# Tuning a minibinder against Francci3_3418

The target is Francci3_3418, a sporulation-specific cell division protein from *Frankia casuarinae*. Its site combines a set of strands and their connecting loops with a helical stretch near the C-terminus. The binder is a 76-residue miniprotein with four helices.

Target sequence: MLRHSSTPAHVVARDLSVDYVTEEGEREAIPGTLRYDPADPFAVELILRPGEEAITWIFARALLAEGIEVPAGTGDVRIRPTRSKGQTVITVSLSSPSGHADLELAKSKVTAFLADCHGQVPAGRESNGIDWNNELHMLLRTRNT

Starting binder: SLLTKAELIEVLKGKSEEETKDILRDYLREFVKEQGEEDEYSDEQIENAVDKLVPIFRNYNGVHSEEEDKFLAKLN

Here is the predicted structure of the unmutated complex.
Amino acid sequence: MLRHSSTPAHVVARDLSVDYVTEEGEREAIPGTLRYDPADPFAVELILRPGEEAITWIFARALLAEGIEVPAGTGDVRIRPTRSKGQTVITVSLSSPSGHADLELAKSKVTAFLADCHGQVPAGRESNGIDWNNELHMLLRTRNT
Amino acid sequence: SLLTKAELIEVLKGKSEEETKDILRDYLREFVKEQGEEDEYSDEQIENAVDKLVPIFRNYNGVHSEEEDKFLAKLN
């Protein structure tokens, strides 16, 4: 029998309390998880469990890494460092056609999660070994919409 | 030189869908220019390719799902 010869992909996850900031400025704690699966090395997941069902946002790992230093993103997921009660927190703003939410995450939890992610797949090593030029040519040469 | 896929993901992270389309359009035009193929593809072919690229990058932009939209509606 052939042995496994590749380094196994390891899912990284950290549970955290996520503060939802209401329109009145109150905080409601929601159980959450930050998750990273090296099978898609460019993406992370924010999983929220406000009740019985989980709601998952997926976005670029690099967006989170930028957002802990400076405001990042212009779309549905925007991430920035903010001040809350004299402490720096990471604010994740979520938008859709029907609503929006501001979530506050402890900076220490986010930085520890990113360190775990980078321990699995360092930045710049996310692998893009497919012939990207050929993929672009195939898209340009396809006549059907 | 032209961005790799990884570098393109870095540029597109967190962008809106309209911003993504604009960036991908410029990217494809630069690609065809660097290939020496500027006259080989119509604007329609470029736009079709943009439309096929957008779903590929959608997870990296954080674009909402229907379930996420319903969740945000309940909060508001």

All structures and binding changes described here are computed predictions, not experimental observations. Each variant is built on the best design so far and compared with it. Substitutions are always in the binder, and target residues are identified as such.

## Helix 4 and the target's strands

The first variant combines p.Gln45Asn in helix 3 with p.Glu68Gln and p.Phe71Gln in helix 4, and is predicted to be a large improvement on the start. Gln68 still lies against target Trp57 and adds a hydrogen bond to the backbone of target Thr56, plausibly because an amide can donate where a carboxylate cannot. Gln71 keeps target Ile55 but releases target Leu48 and Pro50, while binder Leu75 gains contact with target Pro50 and Ile55. Position 45 stays peripheral. No substitution can be credited alone, and all three are carried forward.

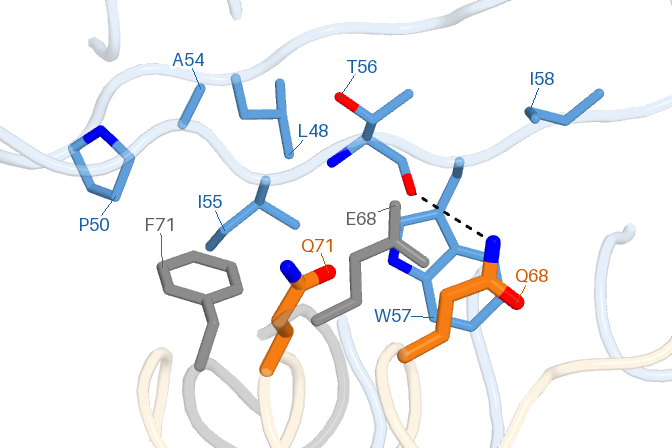
The substitutions p.Phe71Gln and p.Glu68Gln, with old side chains gray, new ones orange, and target residues including Ile55, Thr56 and Trp57 blue. Only one of the repeated predictions is pictured each time, with dashes for its possible hydrogen bonds; the discussion ignores those that don't recur across predictions.

With p.Lys5Pro, p.Leu72Ile and p.Asn76Gln, predicted binding comes out about equal to the best design so far. In helix 1, Pro5 gives up the salt bridge to target Glu135. Ile72 covers much the same strand surface as leucine, and terminal Gln76 trades a hydrogen bond with target Tyr20 for one with the backbone of target His100. Gains and losses may cancel, and the variant is not kept.

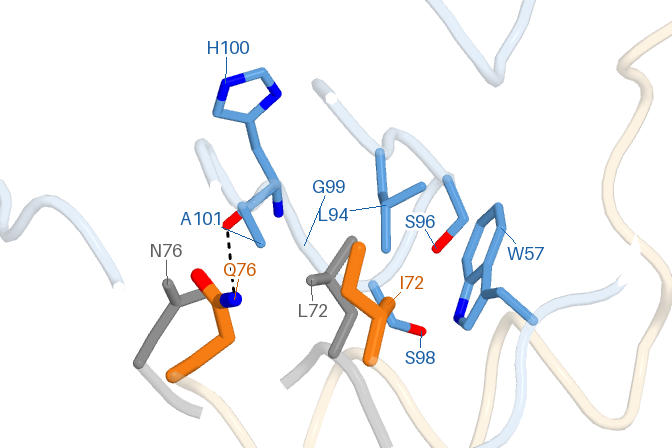
The substitutions p.Leu72Ile and p.Asn76Gln beside target Leu94, Gly99 and His100.

Should p.Asn45Thr, p.Gln68Arg and p.Asp69Gln be adopted, the target is expected to be held more weakly. Arg68 loses the bond to target Thr56. Asp69 hydrogen-bonds to target Ser96 and Ser98, a network that Gln69 largely abandons, suggesting that a short carboxylate suits this turn. Thr45 settles against target Leu140, but the set is discarded.

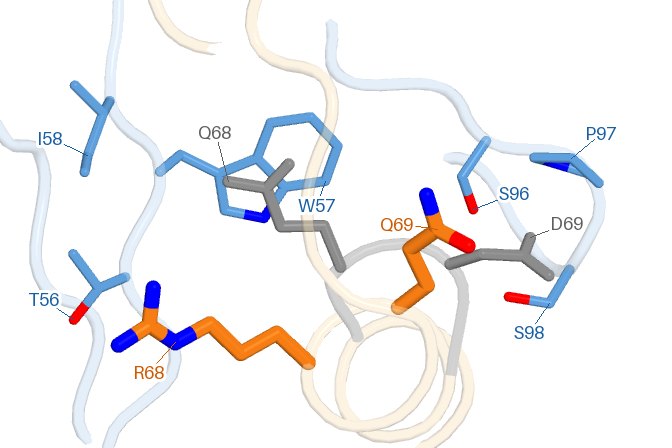
The substitutions p.Asp69Gln and p.Gln68Arg near target Thr56, Ser96 and Ser98.

## The loop leading into helix 4

The computed outcome of p.Gly62Val, p.Gln68Lys and p.Asp69Glu is a greatly destabilized complex. The backbone of Gly62 pairs with those of target Asp76 and Val77, whereas Val62 makes no lasting contact. Glycine may permit a bend or close approach that valine cannot. Lys68 also loses the bond to target Thr56, although Glu69 still reaches the target's serines. None is retained.

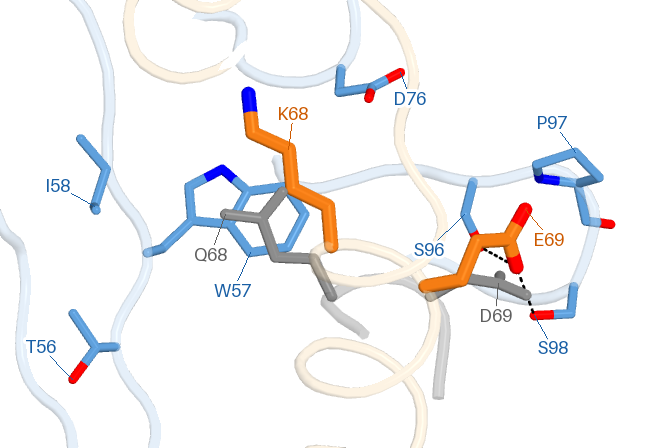
The substitutions p.Asp69Glu and p.Gln68Lys near target Trp57, Asp76 and Ser98.

With p.Ile46Met, p.Gly62Arg and p.His64Tyr, the modelled complex seems far more loosely bound, and the variant is dropped. Beforehand, Ile46 in helix 3 only grazes target Leu140, while His64 hydrogen-bonds to target Asp76. The new binder cannot be placed reliably, so its contacts are unknown. Crowding of the loop by larger side chains is one possible cause.

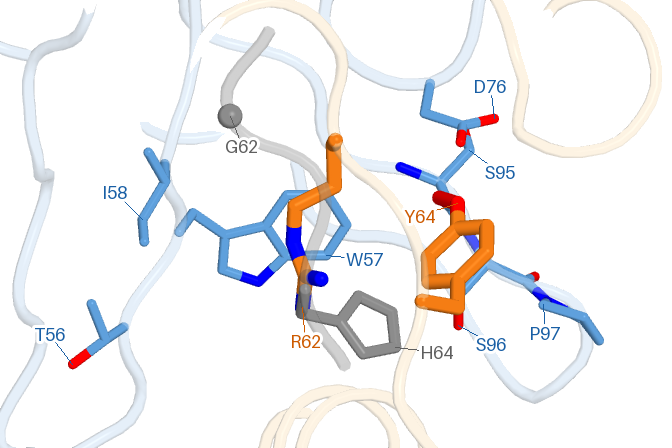
The substitutions p.His64Tyr and p.Gly62Arg near target Trp57 and Asp76, with the old binder overlaid on the new pose.

## Helices 1 and 4 beside the target's tryptophans

In the modelled complex, the variant with p.Lys5Trp, p.Ile9Met and p.Asn45Tyr binds less favorably than the best design so far. Lys5 offers a nonpolar stem to target Phe42, Ile130 and Trp132, and a charge to target Glu135. Trp5 keeps only the aromatic partners, which may contribute to the decline. Met9 still meets target Phe42, and Tyr45 stays marginal. The variant is set aside.

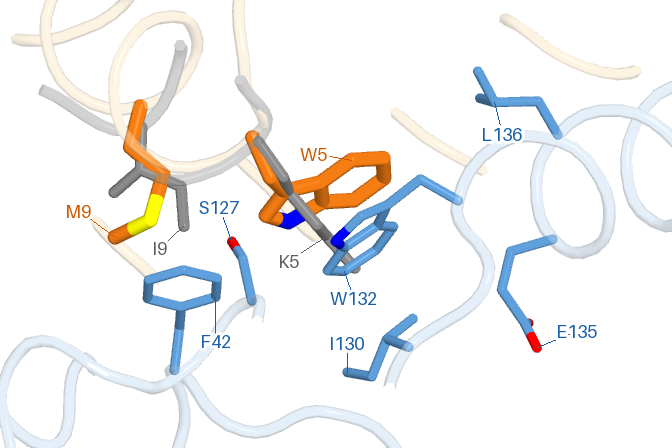
The substitutions p.Lys5Trp and p.Ile9Met beside target Phe42, Trp132 and Glu135.

Combining p.Lys5Trp, p.Gln68Phe and p.Asp69His gives a large predicted regression, so nothing carries over. Trp5 again lacks the salt bridge. Phe68 spreads across target Trp57, Asp76, Val77 and Leu94, but positions 68 and 69 both lose their hydrogen bonds. Extra nonpolar contact apparently does not repay the polar losses.

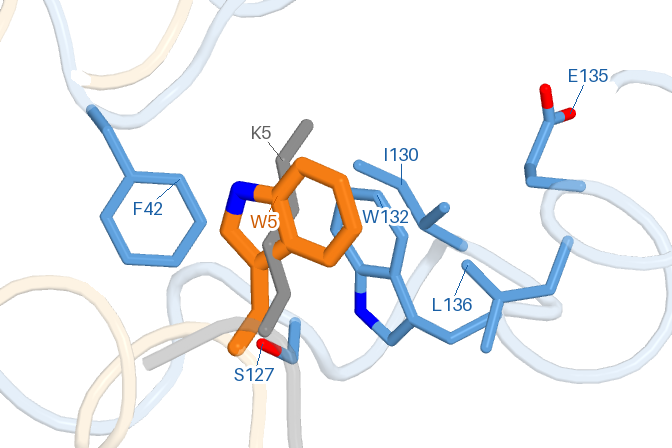
The substitution p.Lys5Trp among target Phe42, Ile130, Trp132 and Glu135.

## Helix 3 and its flanking loops

With p.Tyr41Phe, p.Ile56Lys and p.His64Pro, predicted binding comes out much weaker. Phe41 preserves tyrosine's contacts with the target helix. Pro64, which has no backbone NH, loses histidine's hydrogen bonds to target Asp76 and may distort the loop. Lys56 brings a charge near target Asp40 and Glu135 without forming a salt bridge. The variant is rejected.

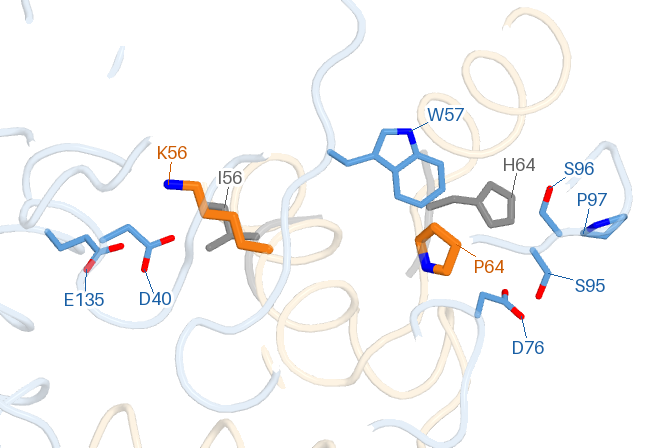
The substitutions p.His64Pro and p.Ile56Lys with target Asp40, Asp76 and Glu135.

Should p.Asn45Val, p.Tyr60Glu and p.Leu72Asn be adopted, the predicted hold on the target is far weaker. Tyr60 hydrogen-bonds to target Asp40 and rests on target Phe42 and Ala43. Glu60 loses all of this, perhaps repelled by the aspartate. Polar Asn72 gains hydrogen bonds but leaves target Leu94. Although Val45 reaches target Leu140, the set goes no further.

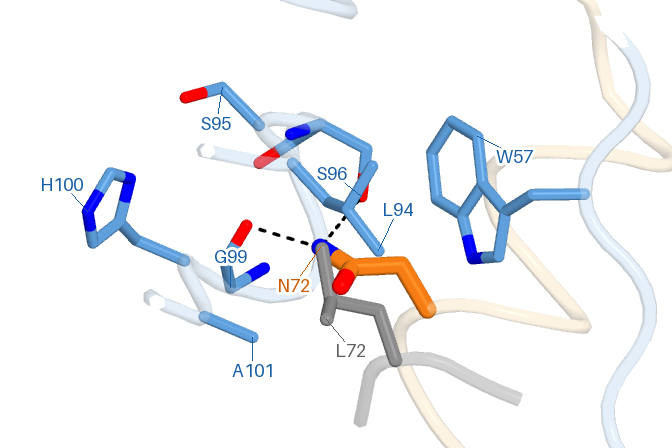
The substitution p.Leu72Asn against target Trp57, Leu94, Ser96 and Gly99.

The predicted effect of p.Asn45Gln, p.Gly62Thr and p.Gln68Ile is to destabilize the complex severely. Thr62 loses the backbone pairing with target Asp76 and Val77, Ile68 loses the bond to target Thr56, and the binder shifts on the target. Gln45 remains at the fringe. The result again suggests a need for glycine at 62, and the variant is discarded.

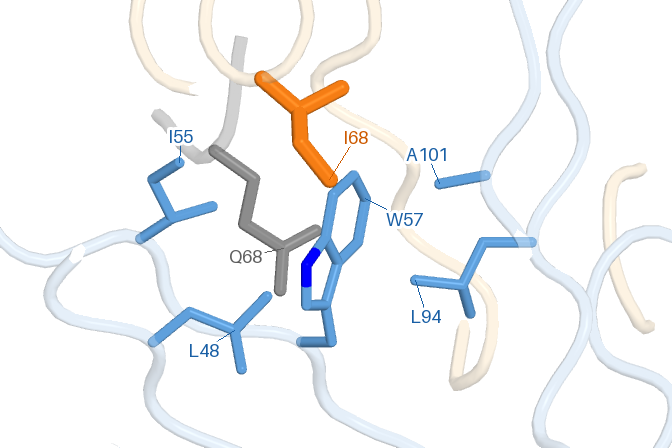
The substitution p.Gln68Ile near target Ile55 and Trp57, with the old binder overlaid on the new pose.

With p.Leu53Val, p.Gly62Tyr and p.Asn76Trp, the computed complex seems much looser. The original residues touch target Leu139, the backbone of target Asp76 and Val77, and target Tyr20, respectively. No trustworthy arrangement emerges for their replacements, so contacts cannot explain the result, though Gly62 is once more among the residues changed. The best design so far stands.

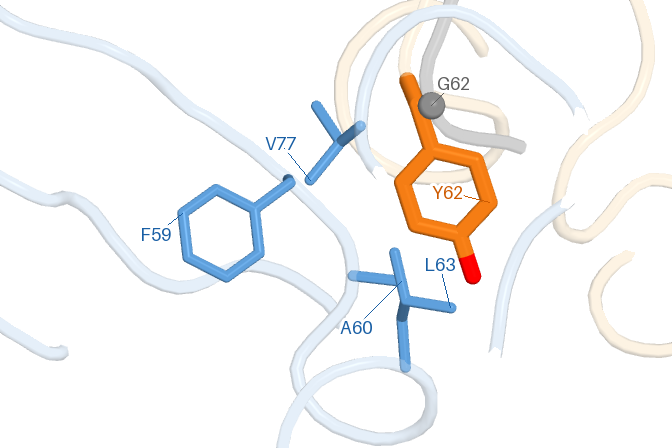
The substitution p.Gly62Tyr near target Phe59, Ala60, Leu63 and Val77.

As modelled, the variant with p.Glu17Lys, p.His64Ala and p.Gln71Phe probably binds less favorably, and is not adopted. Position 17, in helix 2, has no stable target partner. Ala64 loses histidine's side-chain bond to target Asp76 but keeps the backbone one. Phe71 regains target Leu48 and Pro50 while binder Leu75 loses target Pro50 and Ile55, hinting that the two binder residues compete for one patch.

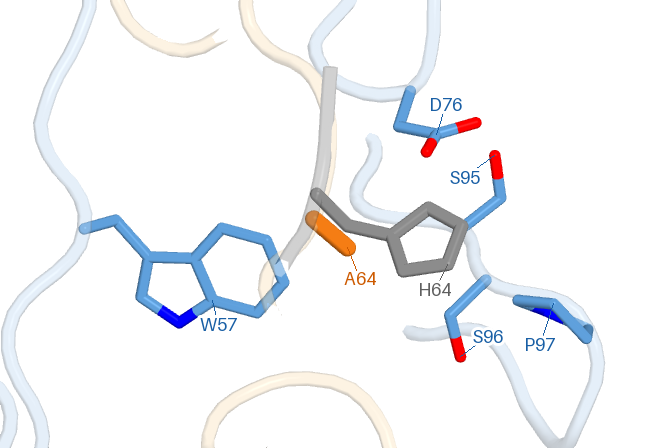
The substitution p.His64Ala beside target Trp57, Asp76 and Ser96.

## The helical and strand faces of the site

The combination of p.Tyr27Trp, p.Gln68Trp and p.Ala73Gln is a large predicted step back. In helix 2, Trp27 replaces a hydrogen bond to target Trp132 with nonpolar contact. Trp68 covers target Trp57, Asp76 and Val77 but loses the bond to target Thr56. Binder His64 also leaves target Trp57, possibly crowded out. Gln73 adds a bond to target Ser98, but none of the three is kept.

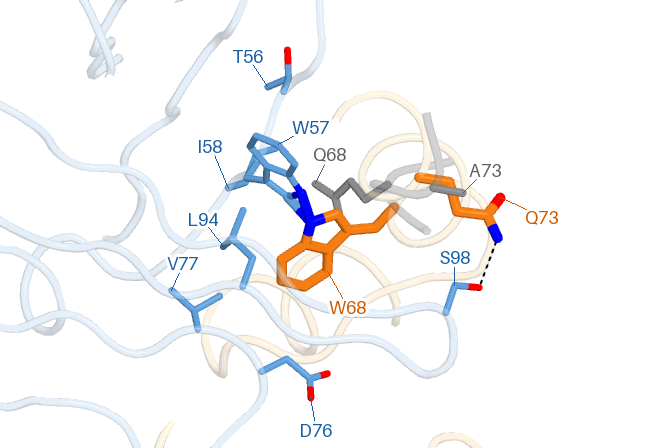
The substitutions p.Gln68Trp and p.Ala73Gln near target Trp57, Val77 and Ser98.

With p.Lys5Val, p.Tyr41Phe and p.Lys52Val, computed binding comes out weaker. Phe41 keeps its partners, and Val52 in helix 3 still meets target Leu139. Val5, short and uncharged, loses target Ile130 and Glu135, and binder Gly62 loses its backbone bond to target Asp76. Either loss could contribute, and the variant is dropped.

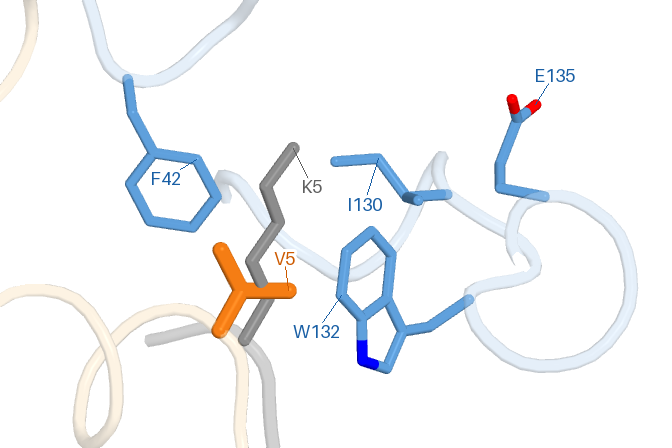
The substitution p.Lys5Val among target Phe42, Ile130, Trp132 and Glu135.

Should p.Ser1Asn, p.Val32Ile and p.His64Ala be adopted, the target is expected to be held slightly more tightly. Ile32, in helix 2, is one carbon larger than valine and makes fuller contact with target Leu140. Ala64 retains target Trp57 and the backbone bond to target Asp76, suggesting that the histidine ring is dispensable. Asn1 makes no persistent contact. All three enter the new best design so far.

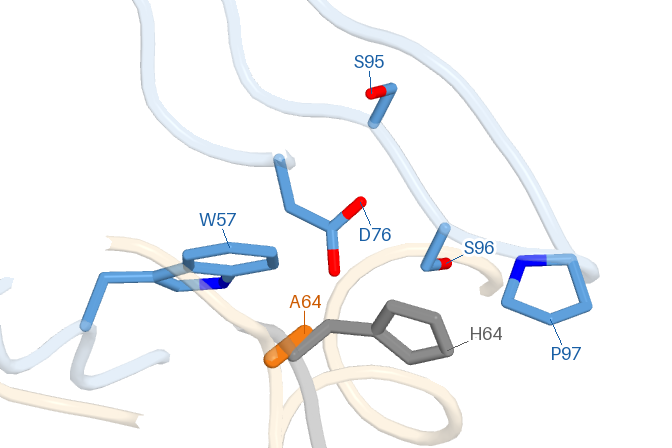
The substitution p.His64Ala with target Trp57, Asp76 and Pro97.

The predicted outcome of p.Asn59Met, p.Gln71Thr and p.Lys74Gln is essentially unchanged stability. Met59, in helix 3, touches target Ile58 as asparagine does. Gln71 by now bonds to the backbone of target Thr56, and Thr71 bonds to target Trp57 instead. Gln74 turns a salt bridge with target Glu53 into a hydrogen bond. These look like even trades, and they are not retained.

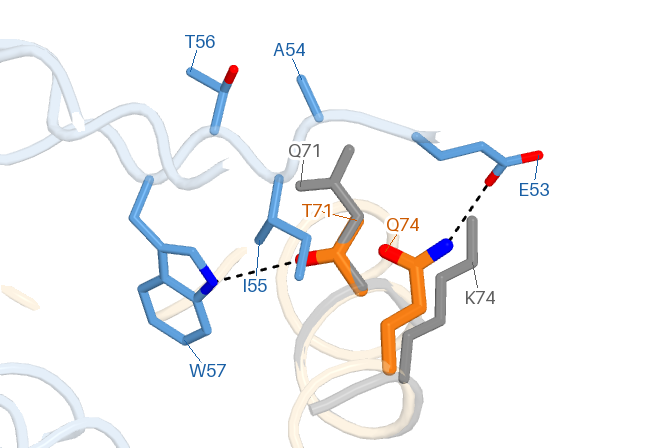
The substitutions p.Gln71Thr and p.Lys74Gln along target Glu53, Ile55, Thr56 and Trp57.

With the reversions p.Asn1Ser, p.Ile32Val and p.Gln71Phe, the modelled complex seems more loosely bound. Ser1 has no steady partner, and Val32 still contacts target Leu140 here. Phe71 lies on target Pro50, Ile55 and Trp57, but its ring cannot hydrogen-bond to target Thr56. This fits a preference for a polar residue at 71 without isolating it. The reversions are rejected.

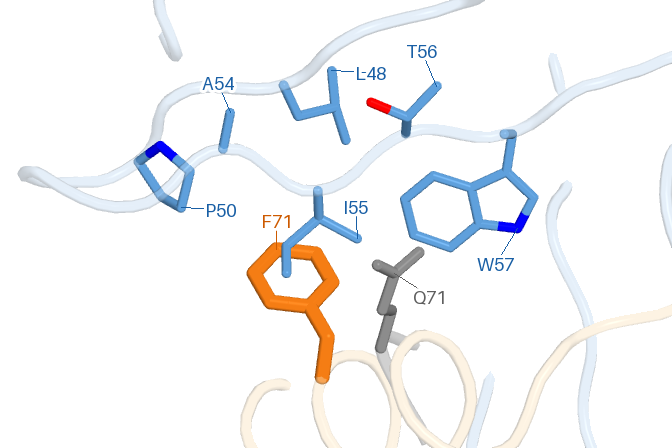
The substitution p.Gln71Phe beside target Pro50, Ile55 and Trp57.

In the computed complex, the variant with p.Glu37Gly, p.Tyr60Trp and p.Asn76His binds far less favorably and is set aside. Loop residue Gly37 forfeits a hydrogen bond to target His137. Trp60 keeps target Phe42 but loses target Asp40 and Ala43, so an aromatic ring without tyrosine's hydroxyl may be insufficient. His76 preserves asparagine's hydrogen bonds, making it a less likely cause.

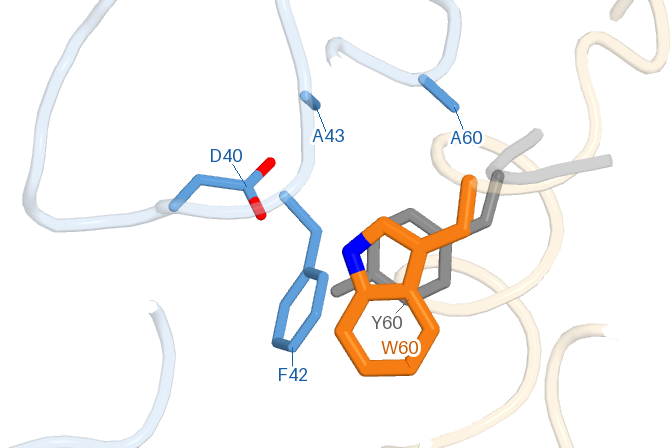
The substitution p.Tyr60Trp near target Asp40, Phe42 and Ala43.

Together, p.Thr4Asp, p.Val11Ala and p.Asn45Gln give a predicted improvement on the best design so far. The longer amide of Gln45 reaches the backbone of target Leu140, and binder Glu37 gains a salt bridge with target Arg141. Asp4, just before helix 1, only brushes target Trp132, as threonine does, and Ala11 has no stable contact. Gln45 lacks this bond in earlier designs, so any benefit may depend on context. All three are kept.

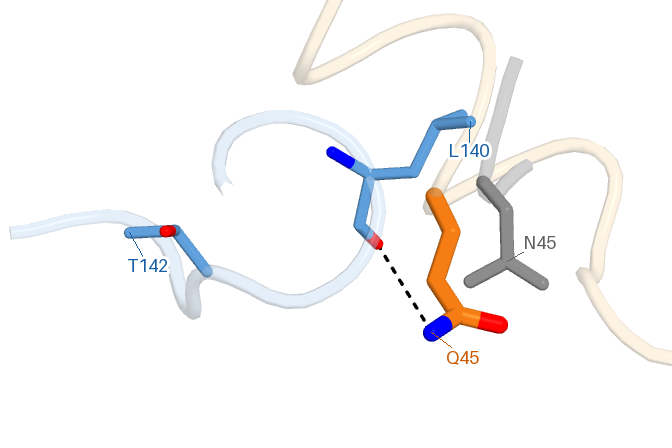
The substitution p.Asn45Gln beside target Leu140 and Thr142.

## The whole interface

This last variant is the best overall, with a confidently modelled interface and far better predicted binding than the start. It carries p.Ser1Asn, p.Thr4Asp, p.Val11Ala, p.Val32Ile, p.His64Ala, p.Glu68Gln and p.Phe71Gln, with position 45 back at its original glutamine.

Final binder: NLLDKAELIEALKGKSEEETKDILRDYLREFIKEQGEEDEYSDEQIENAVDKLVPIFRNYNGVASEEQDKQLAKLN

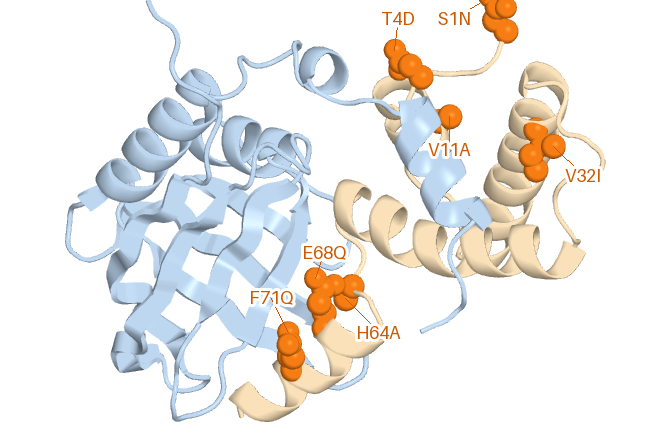
The final complex, with the target pale blue, the binder pale orange and side chains that differ from the start as orange spheres.

Because the substitutions come in groups, the preferences at each position are inferences. Along the target's strands, the predictions favor Gly62 for backbone pairing, a residue at 64 that keeps its backbone bond to target Asp76, and neutral polar side chains at 68 and 71. They also favor Asp69 facing target Ser96 and Ser98, with aliphatic residues at 72 and 75.

Around target Asp40, Phe42 and Trp132, the favored designs keep Tyr60, Tyr27 and Lys5, each supplying a polar interaction. Against the target helix, they place hydrophobic Phe31 and Ile32 on target Leu140, bordered by polar Glu37 and Gln45.

The predictions argue against replacing Gly62, Tyr60 or Asp69, and against proline at 64, charged or bulky nonpolar residues at 68, and phenylalanine at 71. Overall, they favor adding hydrophobic contact only where the hydrogen bonds to the target's backbone and loops survive.